User: What chemical problem does this site on the Fe-S cluster protector protein from Nitrospirales pose for an antibody Fv?

Target: MAMELCSKCGKPGEPVEEPLYMGKIEPLIKANVCLPCWTEWTNMRVMVINELRLNLGDPSGREQLKQQMWTFLNLPKDE

Starting design: VH: QVQLVQSGGGVVQPRRSLRLSCAASGFTFSNNVMHWVRQAPGKGLEWVAVIRQDGSSKYYADSVKGRFTVSRDNSKNTLYLQMNSLRAEDTSVYYCARAENIRGEGYRINIVADTWGQGTLVTVSS VL: QPVLTQPPSASGSPGQRVTISCSGSSSNIGSRFVNWYQQLPGTAPKLLIYSNNKRPSGVPDRFSGSKSGTSASLAISGLQSEDEAVYYCAAWDGDDDGKMVFGGGTKLTVL

Predicted complex (target, then binder):
């Protein structure tokens, strides 16, 4: 079922249907990020890890990556 | 202190051009979608334009499409509105506004203009 | 013509309660959240109510909002002279990408 507004591109689009393994935030991503913009993030993710030299075995590295994803996808702030 | 400071207004003749600036401080400018909203003297608010965080997508009100261009320079924390082929009906106070995506009920998103610039008067007159 | 419809004026005496209505459609208020902006004379608009009924920090609790169907309402209780302003309802329009739509504004006079 198409979403009315992608948070990143501002357009209607098809949601991501496959599992993302993103835990608690996966429903937020699936409700608000279209497949093309998610694909852009997955490509950008590689560059972010390399540019910031993130260690994903470390909680701080995973949190930094999440923050970069949050900003890239324009995901909403809590109330 | 989150702040938007505007400049570039004035009196201009019809069919001429003007560029407005909106300088941001107190927040990471590149993280926010930005809007222009105008208000004709004695009238209500009219949305003008929106630009996404990286400048990749821009949308305009029908009344300004083809004549106005919104842009941003994230390295200078500045939003711009280039206004070409100006008409008398473009006379307004122009506001820049910072948009925030706020999580609402469930996973739905609200968009709010939580910070506004002070406004810049543009008068189009011969 | 503004996309959202508000009465052009409203009035009340100090201490009274005033409500300001806002009427829209299924593509905006009916499917989206309503925000309210206060514009004091000679100033920029200020966010007053967001997400139908929430108050930003610093907005007194005598301001409240509600939404039902395609309509919204702003209520101001304990009316004070400094509440004299123009109030705008606003919503995101689901038919136009990223477009904010505004009501025509309601000029509130405190008698």

Model: The binder has to accommodate opposite charges, exposed backbone and nonpolar patches together. The target's loop from E4 to P12 carries a glutamate, lysines and cysteines, beside helical residues such as L28 and N32 and another loop around N74 and P76. All structures and binding effects here are computed; none are measured.

Numbering is sequential along each chain. Binder residues are marked VH or VL, and unmarked residues are the target's. Each step is compared with the parent sequence, the best design so far.

User: How do Y to F at VH position 59 and Y to S at VH position 107 affect binding?

Model: Negligibly, most likely, so the parent stays. VH F59 still rests on K11 but loses the hydrogen bond to the C9 backbone. VH S107 gives up P27 and A31, keeping L28 and its own backbone bond to N32. Neither tyrosine seems essential.

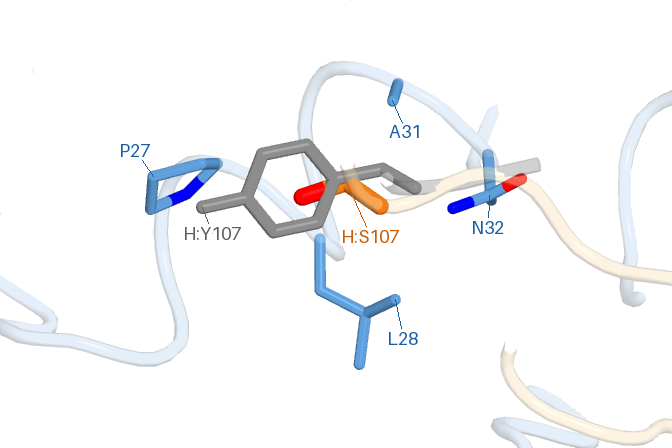
VH Y107S near target P27, L28, A31 and N32, with the old side chain gray, the new one orange and the target blue. Here and below, any dashes link polar atoms that lie close in one sampled model; the text counts only contacts that most of the models share.

User: Would G to W at VL position 94 compromise the hold?

Model: Unlikely; the hold probably tightens, and this becomes the parent. Glycine makes no stable contact, whereas tryptophan lies against E4 and hydrogen-bonds to it. VL S31 also gains a bond to E4 and VL R32 reaches L5, suggesting that this loop is better enclosed.

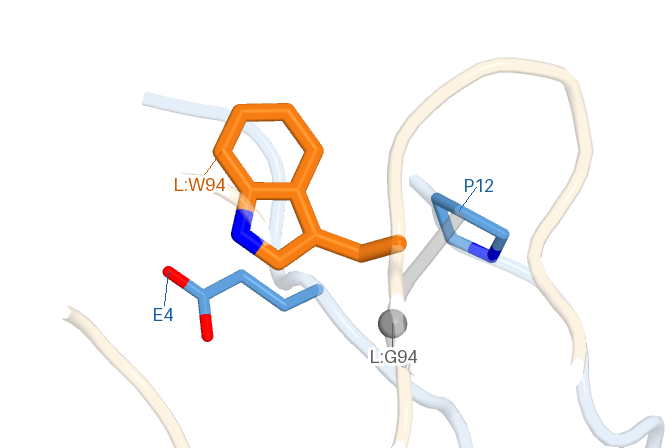
VL G94W near target E4 and P12.

User: Is I to V at VH position 109, with R to H at VL position 32, better, worse or a tie?

Model: Far worse, by prediction, and the parent stays. VH I109 touches L5, S7, N32 and P76, while VL R32 forms a salt bridge with E4. The variant has no reliable pose. Valine is shorter and histidine mostly uncharged, so either could remove an anchor.

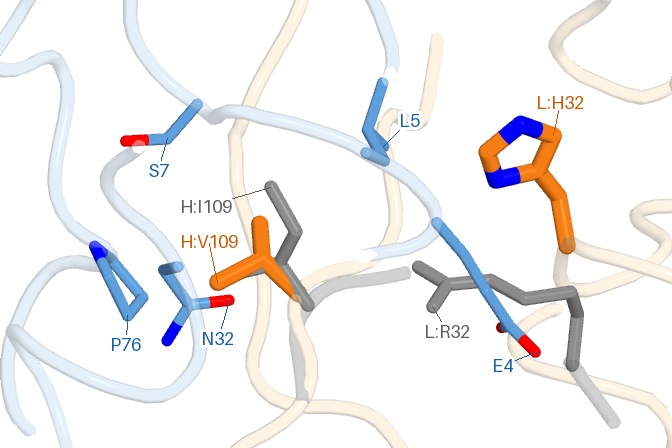
VH I109V and VL R32H near target E4, L5, S7, N32 and P76.

User: How does R to K at VH position 108, with D to S at VL position 95, compare?

Model: It probably outperforms the parent, and both mutations carry forward. VH R108 only grazes N32, whereas lysine forms a salt bridge with E4. VL W94 loses its bond to E4 as VL W92 gains one to that residue's backbone. VL position 95 makes no lasting contact either way, though removing its charge might suit the acidic E4. The credit cannot be divided.

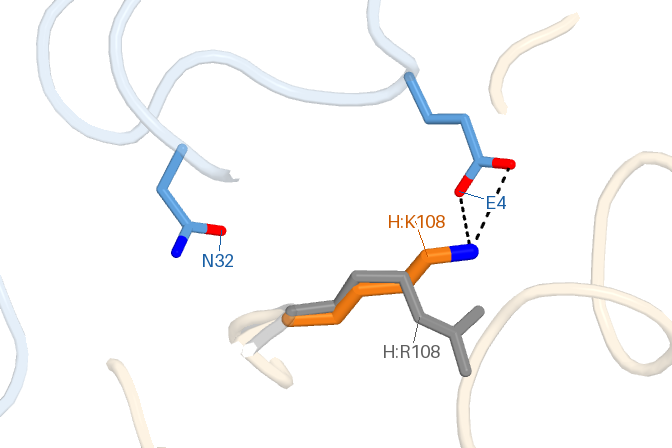
VH R108K near target E4 and N32.

User: Is N to D at VH position 31, with I to M at VH position 102, tighter or looser?

Model: Much looser, as modelled, so it is dropped. Both original residues only brush the target. Aspartate now pairs with K8 and methionine meets D78, but the pose shifts and VH R52 loses its bonds to the S7 and K8 backbone. The new contacts apparently fail to repay that rearrangement.

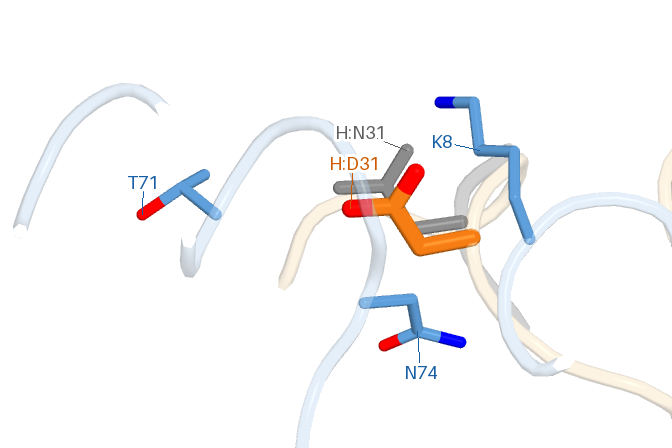
VH N31D near target K8, T71 and N74, with the old binder laid onto the new pose.

User: What is the impact of R to W at VH position 52?

Model: Probably negligible, leaving the parent unchanged. Arginine hydrogen-bonds to the S7 and K8 backbone. Tryptophan keeps the S7 bond and presses against L5, K8 and G10, plausibly an even trade of polar contact for packing.

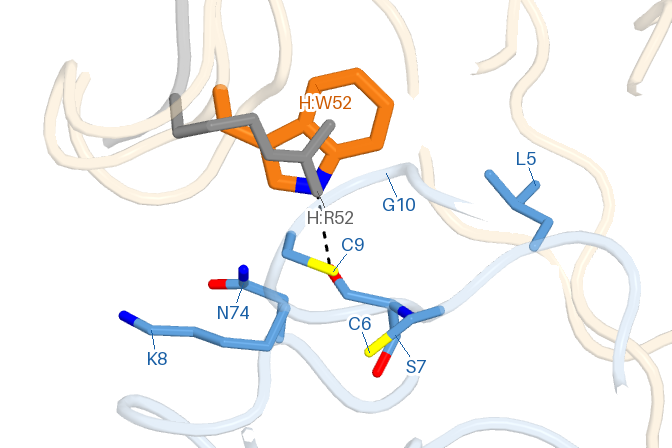
VH R52W near target L5 through G10 and N74.

User: Would R to F at VH position 52 weaken the hold?

Model: Unlikely; it is predicted to tighten, making this the new parent. Phenylalanine gives up those backbone bonds and lies on C9 and G10, while VH S57 bonds to the C9 backbone and VH Y59 reaches G10. Tryptophan brings those neighboring gains too, so the smaller ring may simply fit this turn better.

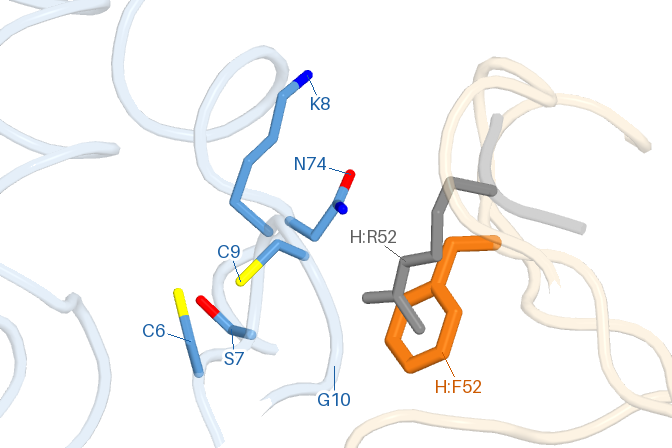
VH R52F near target C6 through G10 and N74.

User: How would you tag K back to R at VH position 108?

Model: A predicted tie, so lysine stays. Arginine now makes the same salt bridge with E4. Either cation seems to serve, which cautions against crediting the earlier gain to lysine alone.

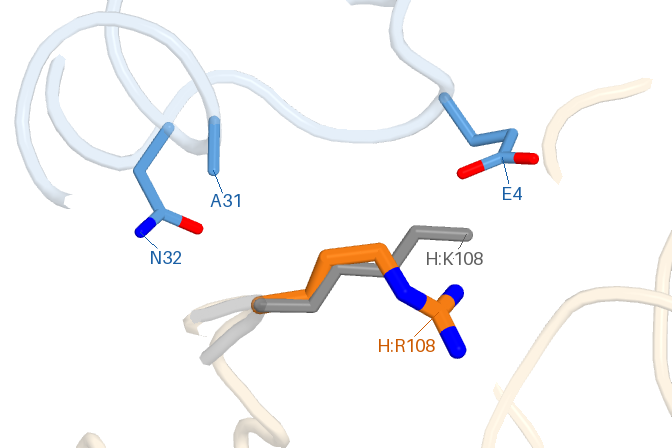
VH K108R near target E4, A31 and N32.

User: How does Y to N at VH position 107 compare?

Model: It probably matches the parent, which is kept. Asparagine still touches P27 and L28, and the bond to N32 comes from the binder's backbone, so it needs no ring.

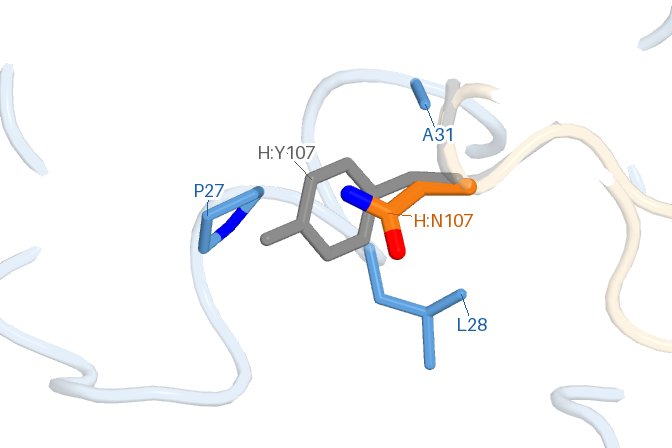
VH Y107N near target P27, L28 and A31.

User: Is F to E at VH position 52, with Q to G at VH position 53, tighter or looser?

Model: Looser, by prediction, and it is set aside. Glutamate touches K8 and C9 in place of the ring's C9 and G10, and VH S57 lets go of C9. Glycine loses glutamine's hydrogen bond and packing with N74. Either change could be responsible.

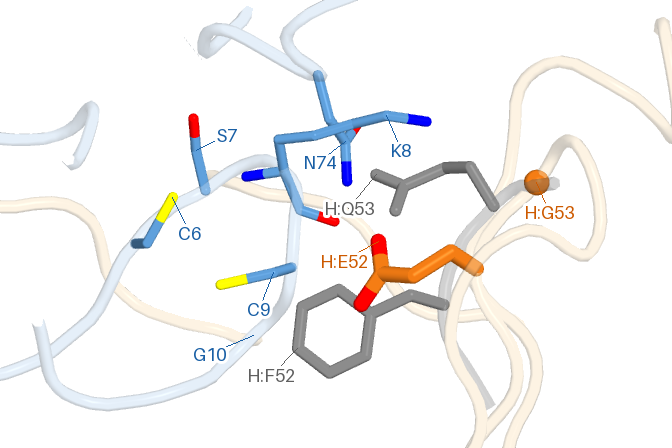
VH F52E and Q53G near target C6 through G10 and N74.

User: What about N to V at VH position 32, with Y to N at VH position 107?

Model: The effect is most likely negligible, and the parent stands. VH position 32 has no steady contact before or after. VH N107 loses P27 but retains L28 and the backbone bond to N32.

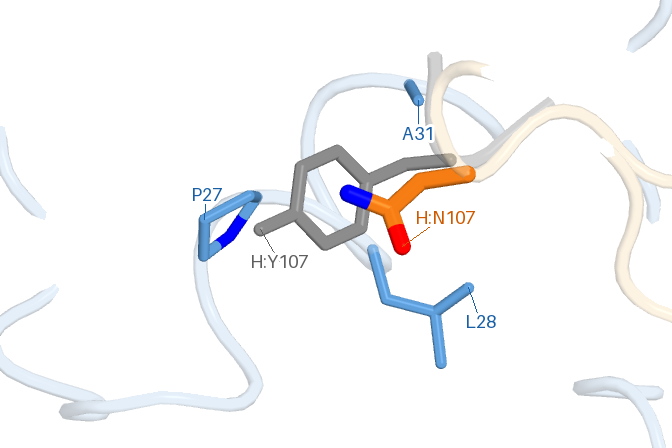
VH Y107N near target P27, L28 and A31.

User: Would Y to N at VH position 107, with S to L at VL position 31, compromise the hold?

Model: Yes, probably, so the parent stays. VH N107 again keeps L28 and N32, while VH I109 loses S7. VL S31 only skims E4, but leucine presses against it. Since the VH mutation alone ties, the likelier cause is a nonpolar group crowding a carboxylate.

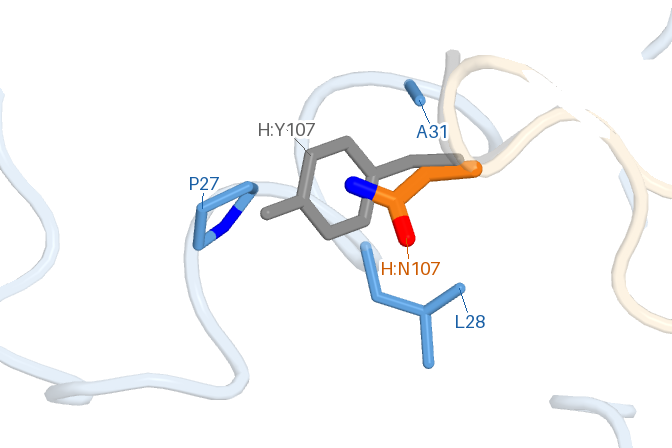
VH Y107N beside target P27, L28 and A31.

User: How would you tag K to R at VH position 108, with S to Y at VL position 31?

Model: Worse, as computed, and it is not kept. Tyrosine moves onto E4 and L5, and both VH position 108 and VL R32 lose their salt bridges with E4. The arginine mutation alone preserves them, so the ring probably disrupts the charge pairing.

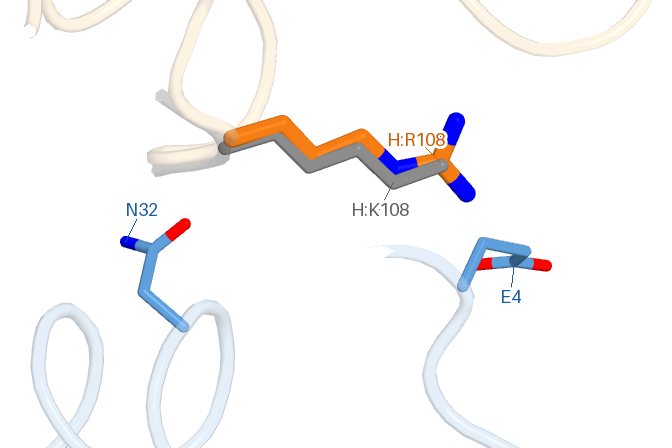
VH K108R near target E4 and N32.

User: How does Q to R at VH position 53 compare?

Model: It probably falls far below the parent, which stays. Arginine still touches N74 but trades the hydrogen bond there for one to the T71 backbone. VH S57 loses its C9 bond and VH Y59 leaves G10, suggesting that the longer, charged side chain unsettles this binder loop.

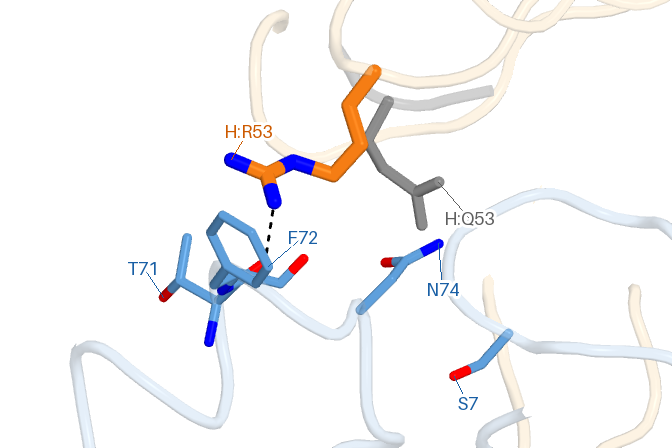
VH Q53R near target S7, T71, F72 and N74.

User: Is F to W at VH position 52, with R to K at VH position 103, tighter or looser?

Model: Looser in the prediction, so neither is kept. Tryptophan bonds to the S7 and K8 backbone but loses phenylalanine's contact with C9. Lysine retains L28 and P76 and adds a salt bridge with E79. The result fits the earlier preference for phenylalanine, though lysine's share is unknown.

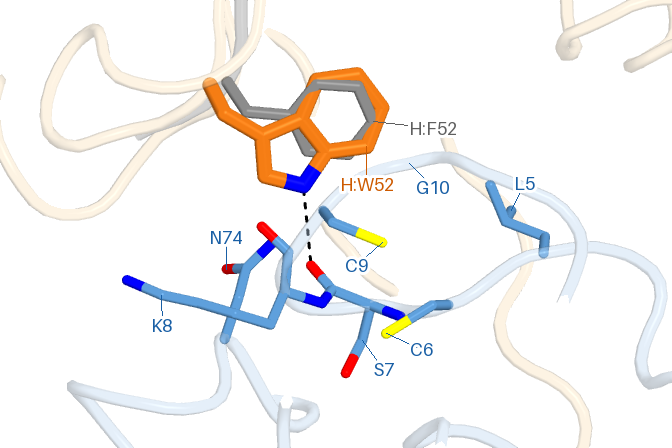
VH F52W near target L5 through G10 and N74.

User: What is the impact of Y to Q at VH position 59?

Model: Negligible, most likely, and tyrosine stays. Glutamine only brushes C9 and K11, losing the C9 backbone bond and G10 packing. New contacts of VH F52 with S7 and VH R103 with E79 may compensate.

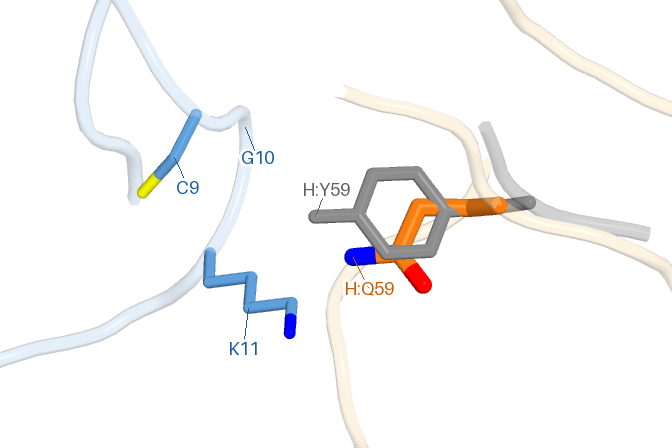
VH Y59Q near target C9, G10 and K11.

User: Would W to H at VL position 94 compromise the hold?

Model: Unlikely; it probably stays the same, and the parent is retained. Histidine rests on E4 as tryptophan does, so a smaller ring seems sufficient.

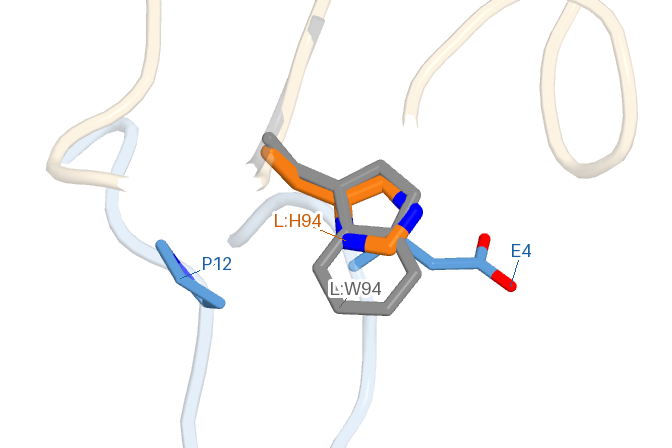
VL W94H near target E4 and P12.

User: Which design is best overall, and what does this target want?

Model: The best carries VH R52F and R108K with VL G94W and D95S. It is predicted to bind far better than the start, with a confidently modelled interface.

Final design: VH: QVQLVQSGGGVVQPRRSLRLSCAASGFTFSNNVMHWVRQAPGKGLEWVAVIFQDGSSKYYADSVKGRFTVSRDNSKNTLYLQMNSLRAEDTSVYYCARAENIRGEGYKINIVADTWGQGTLVTVSS VL: QPVLTQPPSASGSPGQRVTISCSGSSSNIGSRFVNWYQQLPGTAPKLLIYSNNKRPSGVPDRFSGSKSGTSASLAISGLQSEDEAVYYCAAWDWSDDGKMVFGGGTKLTVL

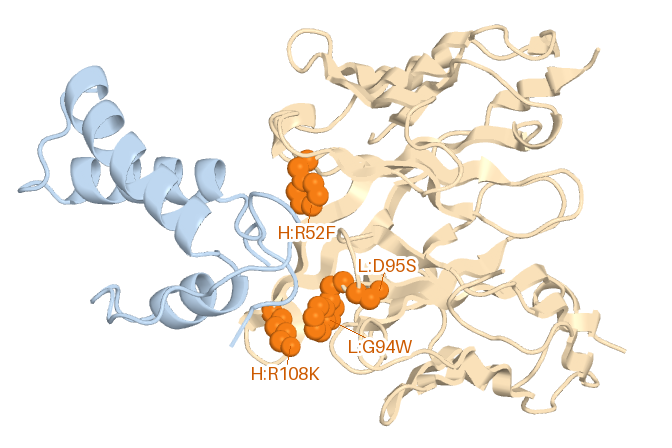
The final complex, with the target pale blue, the binder pale orange and side chains that differ from the start as orange spheres.

The predictions favor surrounding E4 with VL R32, a cation at VH position 108 and a ring at VL position 94. They favor phenylalanine at VH position 52 against C9 and G10, and glutamine at VH position 53 bonded to N74. VH I109, spanning S7, N32 and P76, looks worth keeping, although it is only changed together with VL R32. VH D54 on K8, VH N101 on N74 and P76, and VL W92 on L5 also line the interface, but their importance is untested.

VH positions 59 and 107 tolerate smaller side chains. The predictions argue against bulk at VL position 31, arginine at VH position 53, and new contacts that come at the cost of the existing grip on the E4 to G10 loop.